# Substitutions in a helical minibinder against a PEGA domain-containing protein

The starting design is a 72-residue minibinder that lays two helices and an N-terminal loop against a mostly loop-built surface of its target, a PEGA domain-containing protein from Massilia arenosa. All structures and binding outcomes here are predictions from modeled complexes, not measurements.

Target sequence, possibly one domain of the protein: MSKGSGNAVAKSASKPVAKTGRVSLAVLPWGSVTVDGASKGVTPPLKTLNLAPGRHEIKITNPAYAPYTATVTVDEGKTVTVARNFAAPN

Starting binder sequence: NNSASIYARLSSRARAILLRIDRLMREIDKIYDRVEELGDSEETERIKRSLVDIQKRLKRLAEAVVKAAEAS

Predicted structure:
């Protein structure tokens, strides 16, 4: 193959991300965040996610409550908010 | 069945412990915010990483409390 004879990986995602959108997290009291099956940490203090444009499944869990899942569409340069108050009655 | 039925089986004692863990989580967030106000440095980044590690441990503690409550 003429392309990649130097063993270039299929992705160069290690570079600073210039093509991302933002997800703002508003979770009470706290939650464990998974994006597309990959753990991102605990919110708070995790407050924002920088994600590639497109659809993402965001799962937020707290062991005392039922899991919460939201599917969001991330657009370059824009912010979408995912909010969950686990302590609020529903 | 991991939804309301798990939640409904938590005793008042287990919920009290979890409430205190919730408070610790939120206090660590306040500390994190204050550390960010100190500025950006290798030291503040180290402190922030430590705070995140504490949050991960508190998450595991909350999981253990629920598991213990379900076993009783």

Both helices meet target W30: D22 of helix 1 hydrogen-bonds to it, while M25 of helix 1 and K59 and A62 of helix 2 pack against it. To one side, binder D29, Y32, V52 and Q55 cover target P44 and P45, and binder D33 forms a salt bridge with target K47. Elsewhere, binder E63 and V66 rest on target P63, and Y7 in the binder's loop lies against target A64 and Y65. Each step makes substitutions in the template, the best design so far.

Step 1. R26M with Y32V is predicted to be deleterious, so the starting design remains the template. In helix 1, M26 touches target P29 as the arginine did, but V32 loses the tyrosine's contact with target P45. The binder shifts, bringing its R15 and L18 onto the target's P63–A64 loop and giving up contacts at its own Q55, A62 and E63. Valine is probably too short to reach the proline, though R26M may share the blame.

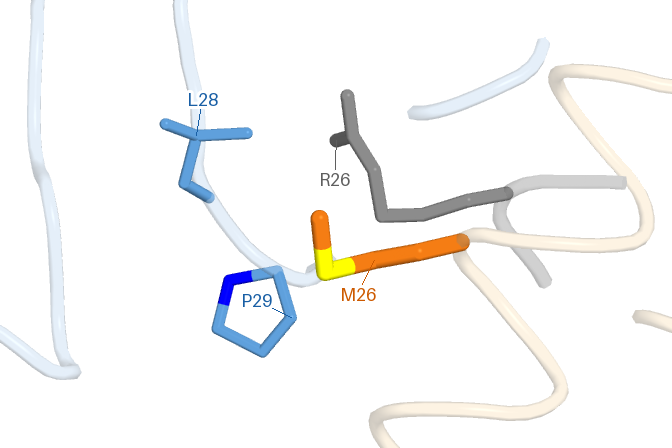
Binder R26M near target L28 and P29, with the old side chain gray, the new one orange and target residues blue. These views use one predicted model apiece and draw its polar contacts as dashes; a bond that most other predictions lack is treated as absent in the text.

Step 2. With A62I, computed binding goes down sharply, and the template is unchanged. The alanine on helix 2 sits directly against target W30; with isoleucine, the binder has no reliable placement. The likely reading is that this space admits a methyl group but not a larger, branched side chain, even a hydrophobic one.

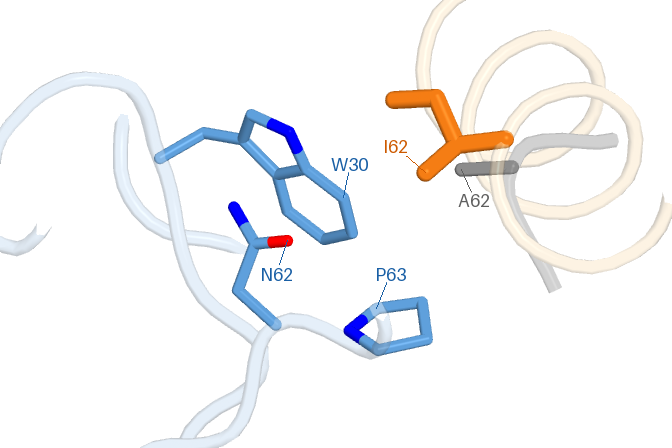
Binder A62I with target W30, N62 and P63.

Step 3. The predicted effect of D22V with K56L is strongly negative, and the pair is dropped. Binder D22 lies against target P29 and hydrogen-bonds to target W30, whereas K56 on helix 2 only grazes target V42. The variant yields no dependable complex. Valine cannot accept a side-chain hydrogen bond from the indole NH, which makes D22V the stronger suspect, although it is not tested alone.

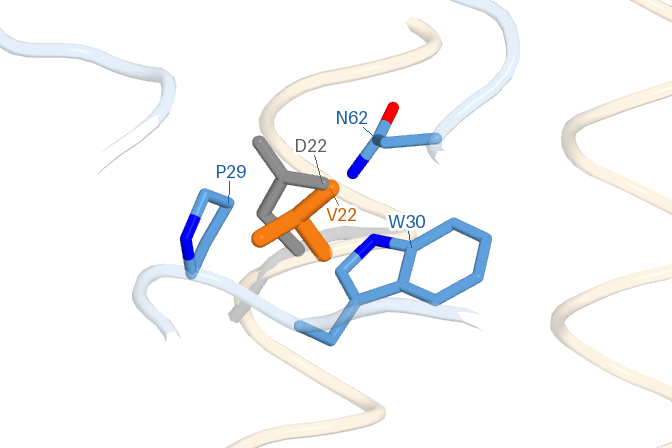
Binder D22V, overlaid on the template's pose, with target P29, W30 and N62.

Step 4. E36A with A62R is predicted to be highly deleterious and is not kept. E36 on helix 1 has no lasting contact to lose, while A62R puts a long, charged side chain where a methyl group met target W30. The binder's position becomes uncertain, consistent with the crowding inferred in step 2.

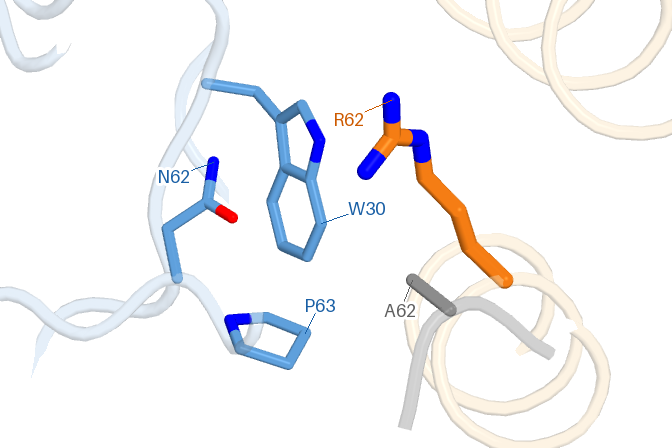
Binder A62R beside target W30, N62 and P63.

Step 5. With Y7F, computed binding goes up sharply, and this variant becomes the template. The ring still lies on target A64 and Y65, but now the backbones of binder I6 and F7 both hydrogen-bond to the backbone of target A64, and binder S5 reaches target Y65. Only a hydroxyl has been removed. Plausibly it was awkward to accommodate, and the nonpolar ring lets the loop settle close enough to pair main chain with main chain.

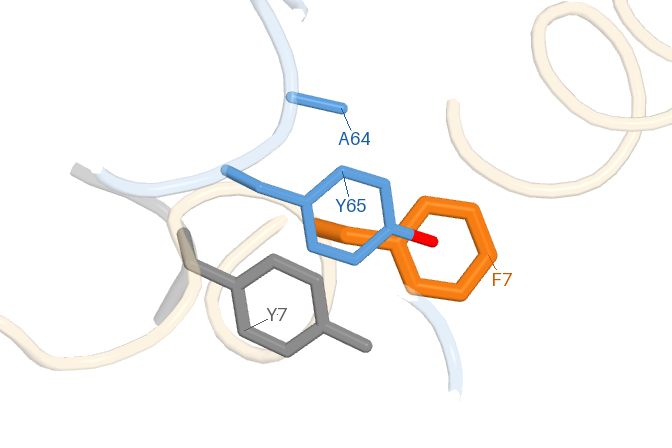
Binder Y7F with target A64 and Y65.

Step 6. A62Q with E63D has a large negative predicted effect, leaving the Y7F template in place. These helix 2 neighbors contact target W30 and P63 respectively, and the variant cannot be placed with confidence. Enlarging residue 62 could again account for this, though the shorter aspartate may also reach the proline less well.

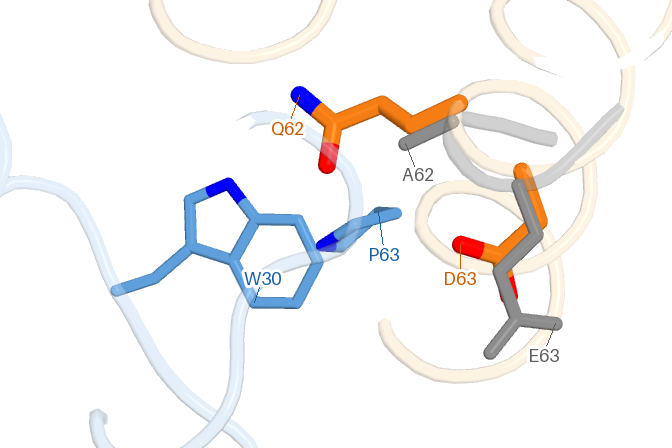
Binder A62Q and E63D, overlaid on the template's pose, with target W30 and P63.

Step 7. Q55Y with K59M is predicted to be deleterious, and neither is carried forward. On helix 2, Y55 covers target P44 and P45 but gives up the glutamine's hydrogen bond to the P44 backbone. M59 stays on target W30 but loses the lysine's packing and hydrogen bond with target S32. The salt bridge from binder D29 to target K47 also disappears. The new packing apparently fails to repay these polar losses, but the cost cannot be assigned to either substitution.

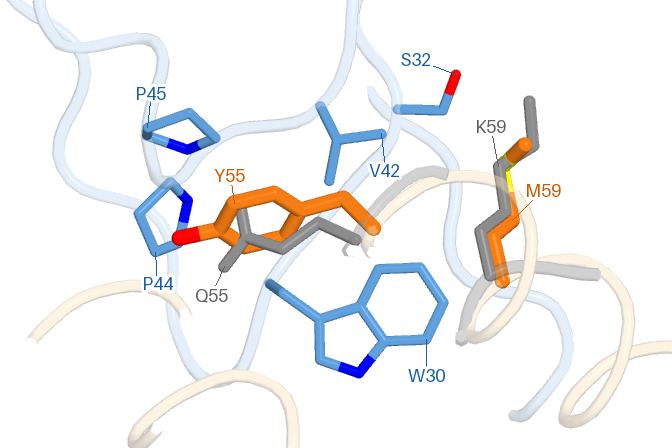
Binder K59M and Q55Y with target W30, S32, V42, P44 and P45.

Step 8. S5N with Y32W is predicted to be beneficial, and both enter the template. Each keeps its partner: N5 in the loop touches target Y65, and W32 on helix 1 lies on target P45. Elsewhere, binder D22 gains packing against target W30, binder A62 moves from that tryptophan to target P63, and binder Q55 leaves target P45. Aromatic faces pair well with proline rings, so the broader indole may be the better cover, but S5N could contribute too.

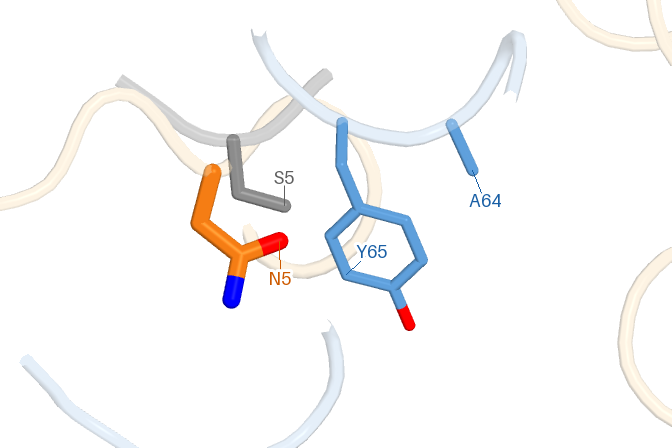
Binder S5N near target A64 and Y65.

Step 9. For D40P with Q55F, the predicted effect is positive, and the template takes both. F55 trades the glutamine's contact with target V42 and hydrogen bond to target P44 for packing across P44 and P45. Binder A62 returns from target P63 to W30, and binder D22 loses its added packing there. A nonpolar ring should suit the two prolines. Residue 40, in the loop between the helices, has no stable target contact before or after, although proline could help by stiffening the turn.

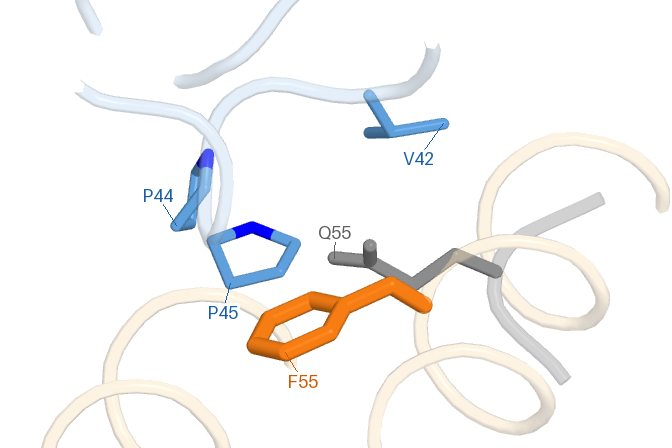
Binder Q55F with target V42, P44 and P45.

Step 10. F7H sends computed binding steeply down, so F7 stays. Histidine preserves the backbone hydrogen bond to target A64 and the contact with target Y65, but no longer packs against A64. New contacts from binder I6 to target Y65, and from binder R26 to target L28 and P29, do not compensate. Taken with step 5, this suggests that the site prefers a wholly nonpolar ring to either polar one.

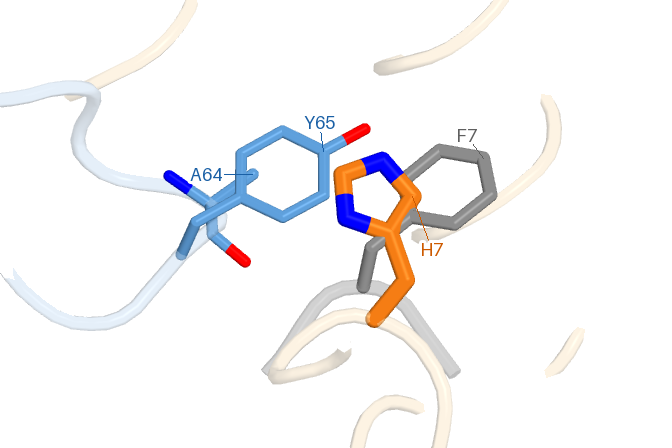
Binder F7H beside target A64 and Y65.

Step 11. R26Q with L61M is predicted to be neutral, and the template stands. Neither position 26 on helix 1 nor position 61 on helix 2 engages the target consistently, before or after substitution, which fits the lack of effect.

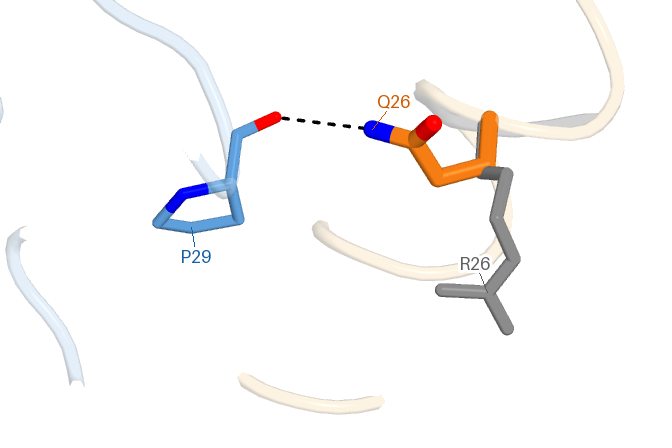
Binder R26Q near target P29.

Step 12. Computed binding is essentially unchanged by I31T with D53R, and they are not adopted. These positions, one on each helix, make no sustained contact with the target in either form. The hydrogen bond from binder K59 to target S32 drops out, hinting that this bond alone is not decisive.

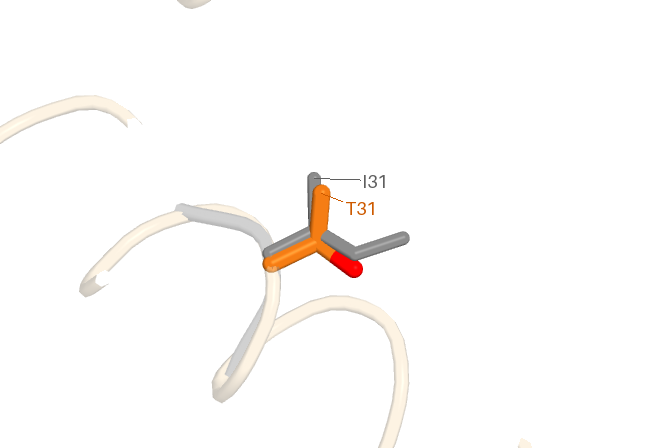
Binder I31T, with no target residue close enough to draw.

Step 13. The predicted effect of A4V with W32S is negative, and the template is retained. Loop residue 4, which only brushed target Y65 and A66, gains a main-chain hydrogen bond with A66. Meanwhile the serine at binder position 32 scarcely reaches target P45. Losing the aromatic cover probably outweighs the new bond, echoing step 1, although both steps involve a second substitution.

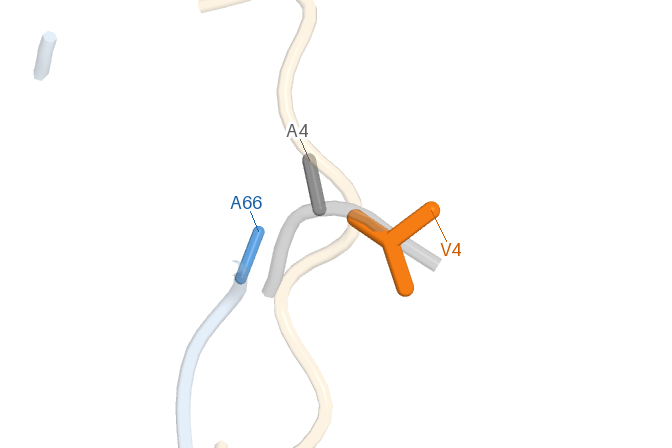
Binder A4V with target A66.

Step 14. W32E with A62W is predicted to be severely deleterious and is discarded. One substitution replaces the ring on target P45 with a charge; the other puts the largest side chain where alanine met target W30. No trustworthy bound arrangement emerges, and earlier steps give reason to suspect both.

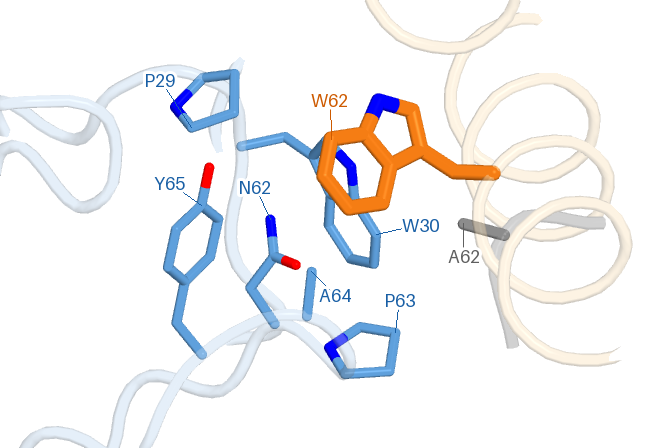
Binder A62W with target P29, W30, N62, P63, A64 and Y65.

Step 15. With A4H and F55Y, computed binding goes down a long way, so the template holds. H4 exchanges a glancing contact with target Y65 and A66 for one with target N90, and Y55 covers target P44 and P45 as phenylalanine did. These contacts do not explain so large a drop. A poorly accommodated hydroxyl is possible, since Y55 also appears in step 7, but neither step isolates it.

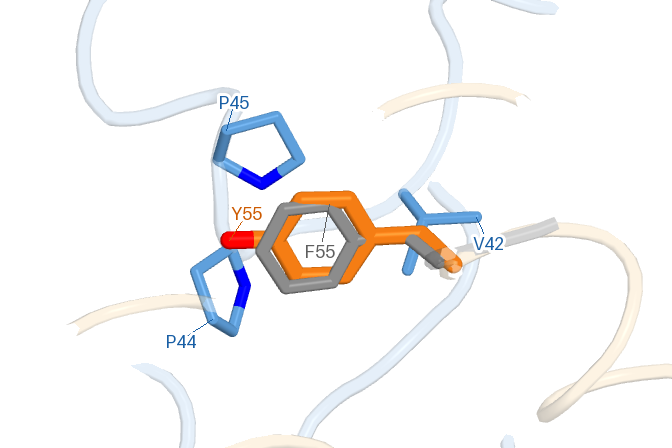
Binder F55Y beside target V42, P44 and P45.

Step 16. M25K has a strongly negative predicted effect and is set aside. The methionine on helix 1 presses against target W30, and with lysine the modeled complex is no longer reliable. The two side chains are similar in length, so the likely problem is burying a charge in a hydrophobic contact.

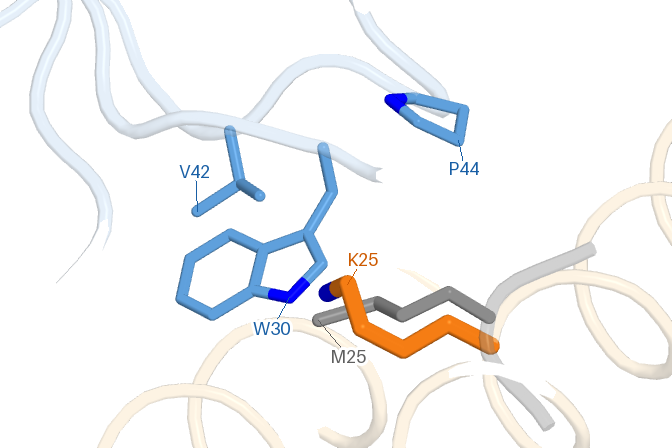
Binder M25K with target W30, V42 and P44.

Step 17. M25K with V66A is predicted to be highly deleterious, and the template stays as it is. Binder M25 contacts target W30, and V66 on helix 2 contacts target P63 and A64; the variant has no well-defined binding mode. Since M25K alone does the same, the step says little about shortening V66.

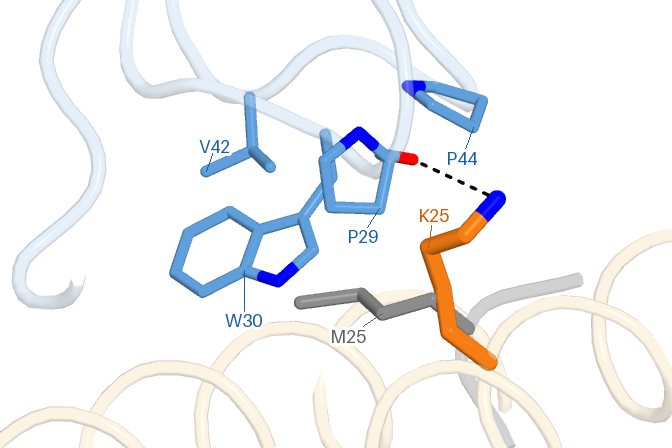
Binder M25K among target P29, W30, V42 and P44.

The best design is the template from step 9, carrying S5N, Y7F, Y32W, D40P and Q55F. Its predicted binding is far better than that of the starting design, and its interface is modeled with confidence.

Final binder sequence: NNSANIFARLSSRARAILLRIDRLMREIDKIWDRVEELGPSEETERIKRSLVDIFKRLKRLAEAVVKAAEAS

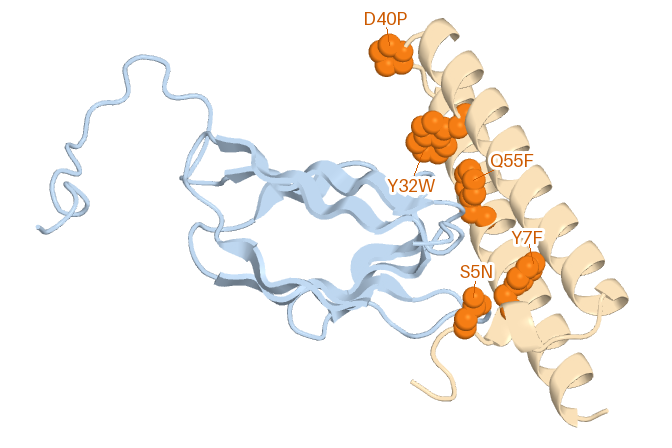
The whole final complex, with the target pale blue, the binder pale orange and side chains that differ from the start as orange spheres.

The predictions favor a close, largely nonpolar fit around target W30, with methionine at binder position 25 and a small alanine at 62. Lysine at 25 and isoleucine at 62 are each strongly disfavored alone, and every other variant enlarging 62 also fares badly. Binder D22 and K59 border this contact, hydrogen-bonding to target W30 and S32 respectively. Both seem worth keeping, though they are changed only in pairs.

At target A64 and Y65, the predictions favor phenylalanine at binder position 7 over tyrosine or histidine, with the backbones of binder I6 and F7 bonded to A64. At target P44 and P45, they favor broad aromatic faces, W32 and F55 on the binder, on the evidence of paired substitutions. Binder D29 and D33 supply acidic partners for target K47, and binder E63 and V66 cover target P63, although their individual worth is untested. What to avoid is bulk at binder position 62, charge at 25, polar rings at 7 and perhaps 55, and probably small or charged side chains at 32.